Target, an L,D-TPase catalytic domain-containing protein from Micromonospora: MKPTKAAQLTSLPAGTAQVVIVTGEGWRTTHATLETYDRAGDHWRPALPPLPARIGADGFSDRHVEGVPTTPTGVYAIGPTVYGIAADPGVRHPYHRVAVGDWWNAEPDSPHYNSFQRSAEPLGGQSEALWREDPAYTHFAVITYNMPPTVPVPVAHAGSGIFLHQFSRTEGNPTAGCVSLSHEHLVAVLTWLDPEAAPHIVLSPAERLDRY

Starting binder, a nanobody numbered sequentially along its chain: QVQLVESGGGLVQAGGSLRLSCAASGRTSSINTMGWFRQAPGKEREFVAAIMFSIDKAYYADSVKGRFTISRDNAKNTVYLQMNSLKPEDTAVYYCAASISKRALIFRETEYSYWGQGTQVTVSS

The site is mostly loops, with acidic residues (D58, E66, E128, E133) set among small nonpolar patches (A57, V68, P69, P174, A176) and the ring of Y137. The starting binder reaches it mainly through CDR2 and CDR3, with framework salt bridges to the target's R54 and R169. All structures and binding effects here are computed, not measured, and may be mistaken.

Y59L+R103L is predicted to impair binding severely. In the starting design, Y59 in CDR2 lies against the target's A57, D58 and P69 and hydrogen-bonds to D58. R103 in CDR3 rests on the target's Q126 and E128 and bonds to the backbone of Q126 and S127. Leucine cannot make these side-chain hydrogen bonds, so either mutation could be responsible. The variant has no reliable bound pose.

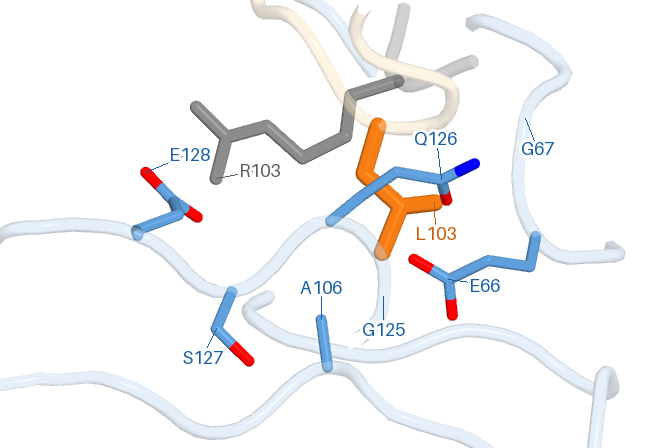
R103L overlaid on the earlier pose near target Q126, S127 and E128, with the old side chain gray, the new one orange and target residues blue. In every panel, a dashed line is a polar contact in that particular model; the text counts only contacts that most of the models share.

F107M+R108S is strongly disfavored by the calculation. In CDR3, F107 covers the target's A57, N173 and P174, while R108 forms salt bridges with E128 and E133 and both packs against and hydrogen-bonds to Y137. Methionine gives up a flat ring, and serine is probably too short to reach the arginine's partners. The model cannot place this binder with confidence.

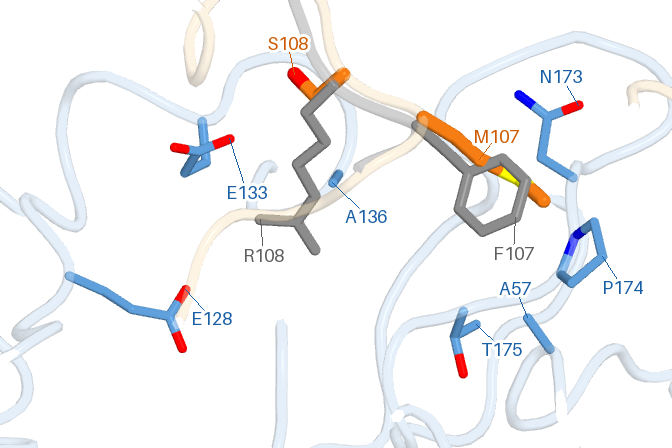
F107M+R108S overlaid on the earlier pose, with target A57, E128, E133, N173 and P174.

Y59V+R108H is predicted to be very damaging, and no dependable complex emerges. Valine lacks the ring and hydroxyl that the binder's Y59 presents to the target's D58 loop. Histidine is shorter than arginine and mostly uncharged, so it probably cannot keep the salt bridges to the target's E128 and E133.

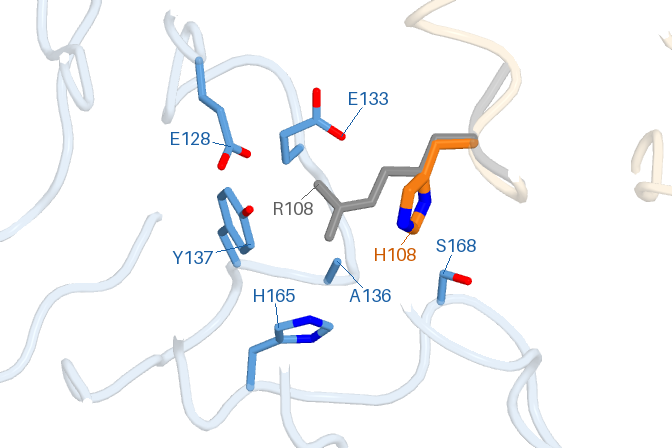
R108H overlaid on the earlier pose, with target E128, E133 and Y137.

A104G+R108F is predicted to improve binding. F108 gives up the arginine's salt bridges and instead packs against the target's E133, A136, Y137 and S168, which suggests that this patch suits a broad ring and does not require a charge. G104, also in CDR3, only grazes the target's P69 and A176, where alanine was seated against them and V68. The binder's R103 gains a salt bridge to E66 and contact with the target's A106, while losing its bond to the S127 backbone. The ring is the likelier source of the gain, though it is not tested alone. This becomes the best design so far.

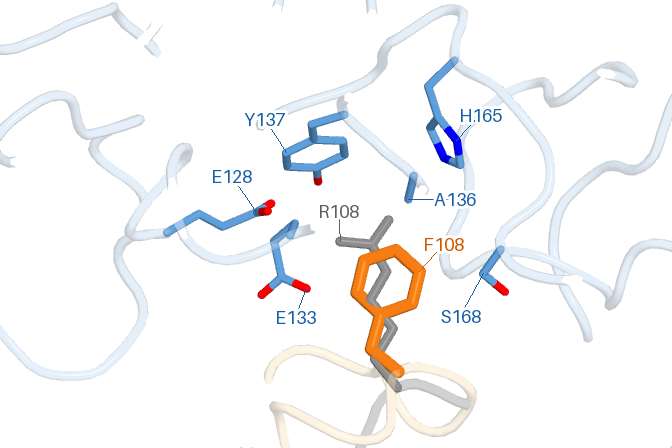
R108F with target E128, E133, A136, Y137 and S168.

G104V+F107I is predicted to weaken binding sharply, leaving no trustworthy pose. Valine may crowd the space beside the target's P69 and A176, and branched isoleucine may cover N173 and P174 less well than a flat ring. The two effects cannot be separated.

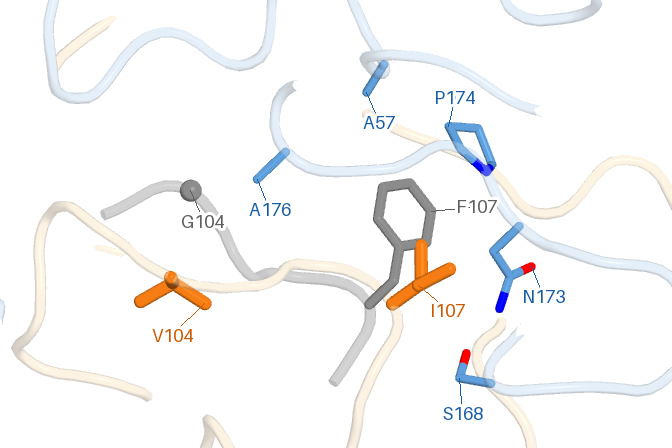
G104V+F107I overlaid on the earlier pose, with target A57, N173, P174 and A176.

The calculation disfavors F107Y+T110V. Y107 keeps the phenylalanine's contacts with the target's A57, N173 and P174. At CDR3 position 110, valine matches threonine in shape but has no hydroxyl, and the hydrogen bond to the target's E133 disappears, a plausible cause of the decline. The binder's R103 also switches a salt bridge from E66 to E133, and the framework loses salt bridges to R54 and R169.

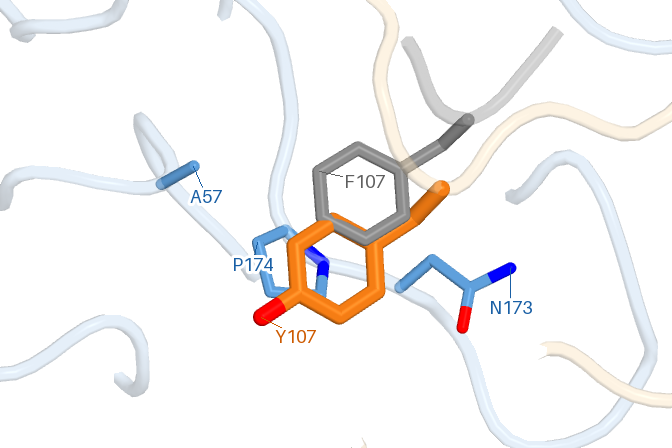
F107Y with target A57, N173 and P174.

L105F+F108I is predicted to impair binding greatly. F105 in CDR3 touches the same target residues as leucine did, E128 and A176. I108, however, loses the ring's packing on E133, A136 and Y137 and only brushes S168, and the binder's F107 comes away from N173. The contacts point to position 108 as the larger problem.

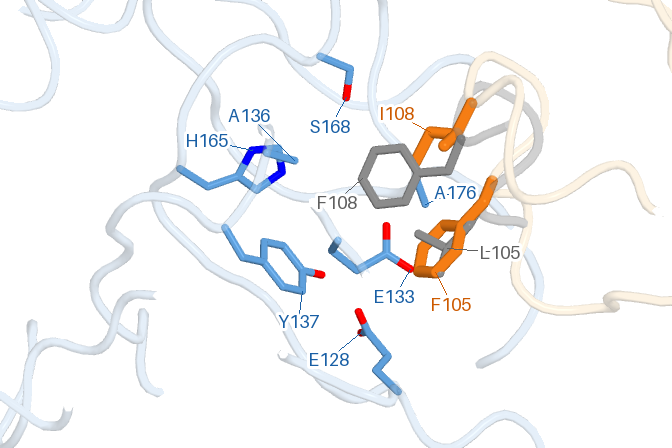
L105F+F108I with target E128, E133, A136, Y137, S168 and A176.

S101T+F108I is also strongly disfavored by the calculation. Threonine keeps the hydrogen bond that S101 in CDR3 makes to the target's Q126. I108 rests against S168 but again fails to cover E133, A136 and Y137, and the binder's R103 leaves the target's E66 and A106 for E133. Since the mutation at 101 preserves its contact, the missing ring is the more likely cause.

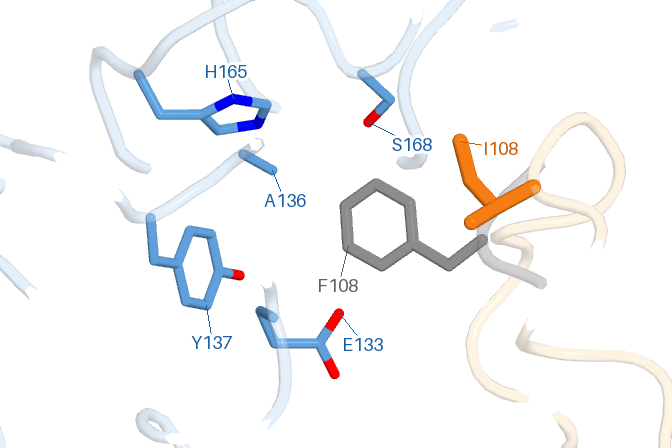
F108I with target E133, A136, Y137 and S168.

For M52L+F108I, the predicted damage is large, and the binder's position is uncertain. M52 in CDR2 makes only glancing contact with the target's G67, so it has little direct contact to lose. Every variant carrying F108I fares badly whatever its second mutation, which suggests that a greasy side chain is not enough here without the reach and flat face of a ring.

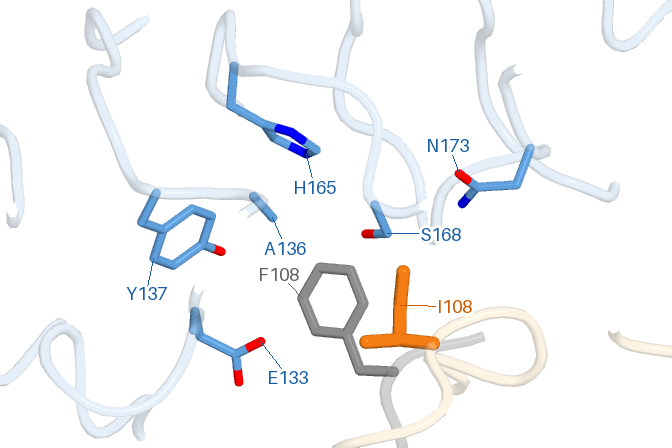
F108I with target E133, A136, Y137 and N173.

I55R+K102R is predicted to be advantageous. I55 in CDR2 only skims the target's D58, G67, V68 and P69. Arginine forms a salt bridge with D58 and packs against V68 and P69, a sensible match for an acid lying beside nonpolar residues. R102 in CDR3 touches G67 and Q126 as lightly as lysine did. Nearby, the binder's R103 adds contacts with E66 and the Q126 backbone, F107 reaches T175, and L105 leaves A176. R55 offers the clearer explanation, though the pair is only tested together. Both mutations enter the best design so far.

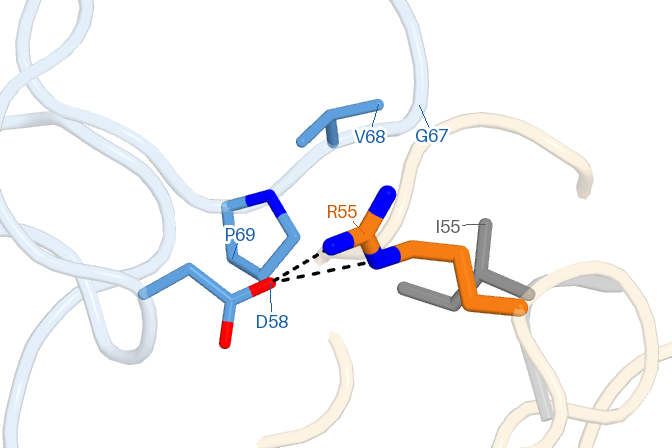
I55R with target D58, G67, V68 and P69.

R55I+Y59N is predicted to be highly damaging and yields no convincing pose. It removes the new salt bridge to the target's D58 along with the tyrosine ring that covers A57, D58 and P69. Earlier designs dock with I55, so the loss of Y59 probably matters more.

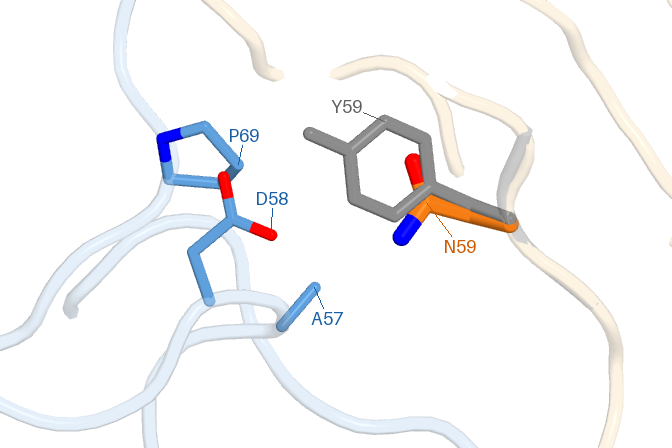
Y59N overlaid on the earlier pose, with target A57, D58 and P69.

L105F+T110R is disfavored by the calculation. F105 lies against the target's A176 in place of E128. T110 packs on the target's R132 and E133 and hydrogen-bonds to E133, whereas arginine bonds only to the R132 backbone and forms no salt bridge with the nearby acid. The binder's R103 also loses packing on the target's E66 and A106, and D62 loses its salt bridge to R54. The larger side chains may disturb how the binder sits.

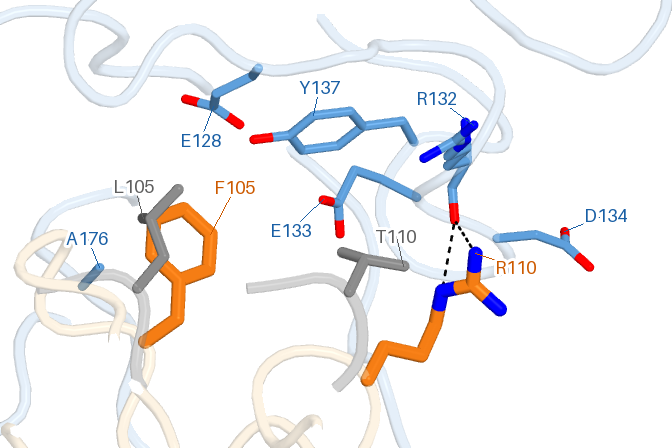
L105F+T110R with target E128, R132, E133 and A176.

With R102K+L105S, predicted binding falls steeply. K102 packs on the target's Q126, but S105 gives up leucine's contact with E128 and scarcely reaches A176. The binder's R103 loses its hold on the target's E66 and A106. Lysine is present at 102 in earlier designs that dock well, so the serine is the stronger suspect, perhaps because leucine helps position the neighboring arginine.

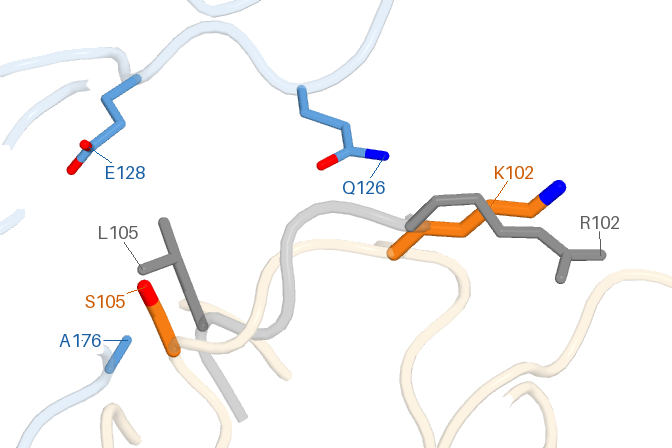
R102K+L105S with target Q126, E128 and A176.

R103H+F107T is predicted to impair binding drastically, with no settled pose. In the best design so far, R103 forms salt bridges with the target's E66 and E128 and hydrogen-bonds to the backbone of Q126 and S160, a network that histidine is unlikely to span. Threonine at 107 also removes the ring from the target's A57 and its N173 to T175 stretch.

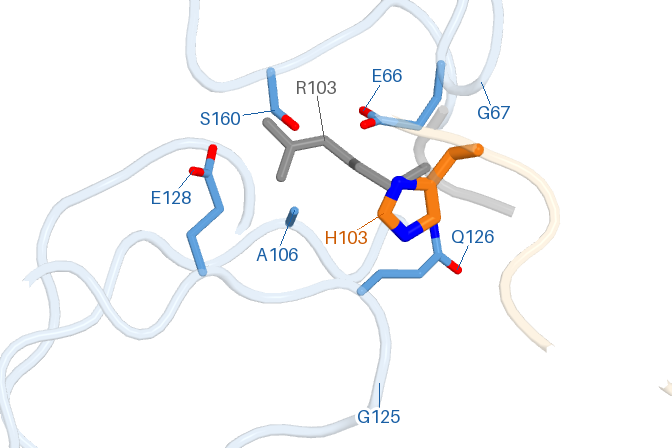
R103H overlaid on the earlier pose, with target E66, Q126, E128 and S160.

G104A+E111A is favored by the calculation. The restored methyl group at 104 packs against the target's G67, V68 and P69, where glycine makes only faint contact, and the binder's S101 regains its hydrogen bond to Q126. Neither glutamate nor alanine at CDR3 position 111 touches the target consistently. E111 does lie near the target's E133 in the starting design, so removing its charge may ease repulsion. Either mutation could contribute, and both are kept in the best design so far.

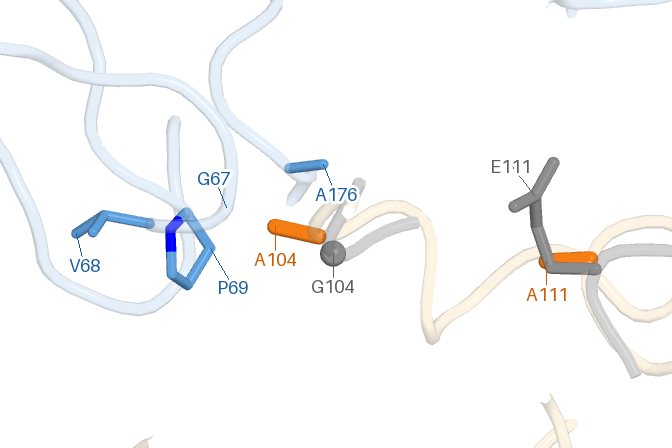
G104A+E111A with target G67, V68, P69 and A176.

R103M+T110A is predicted to be severely damaging, and the model finds no credible complex. Methionine is long but cannot make the arginine's salt bridges to the target's E66 and E128 or donate hydrogen bonds to Q126 and S160. Alanine at 110 removes the hydroxyl that bonds to E133, so polar contacts are lost at both positions.

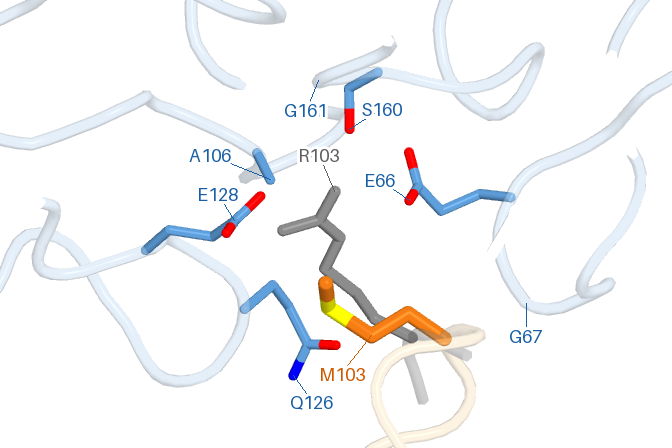
R103M overlaid on the earlier pose, with target E66, Q126, E128 and S160.

The best design overall carries I55R+K102R+R108F+E111A, with position 104 back at its original alanine. Its modelled interface is confident, and it is predicted to bind far better than the starting design.

Final sequence: QVQLVESGGGLVQAGGSLRLSCAASGRTSSINTMGWFRQAPGKEREFVAAIMFSRDKAYYADSVKGRFTISRDNAKNTVYLQMNSLKPEDTAVYYCAASISRRALIFFETAYSYWGQGTQVTVSS

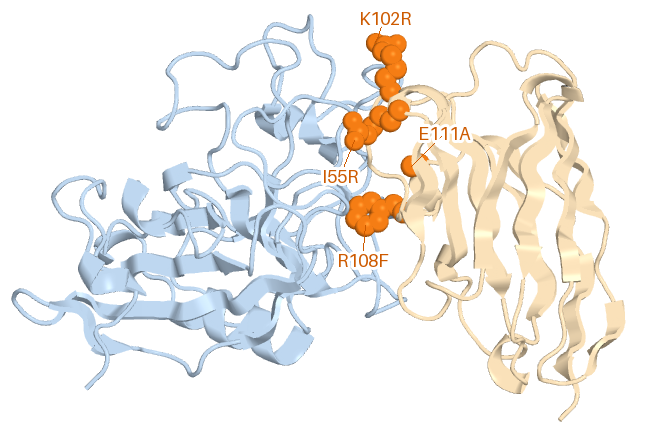
The final complex, with the target pale blue, the binder pale orange and side chains that differ from the start as orange spheres.

The predictions favor a binder that meets this target's acids with well-placed polar groups and covers the surfaces between them with rings. In CDR2, that means R55 and K57 paired with the target's D58, and Y59 lying across A57 and P69 while bonding to D58. In CDR3, it means arginine at 103 between the target's E66 and E128, phenylalanine at 107 over N173 to T175, and phenylalanine at 108 against E133, A136 and Y137. Alanine at 104 fits against the target's V68 and P69, leucine at 105 rests on E128, and threonine at 110 supplies a hydroxyl to E133. A neutral residue at 111 may also help.

The predictions disfavor variants that replace Y59 or R103, put a nonaromatic residue at 107, place isoleucine, serine or histidine at 108, enlarge 104 to valine, change L105, or remove the hydroxyl at 110. Because every variant combines mutations, these preferences for individual positions remain inferences.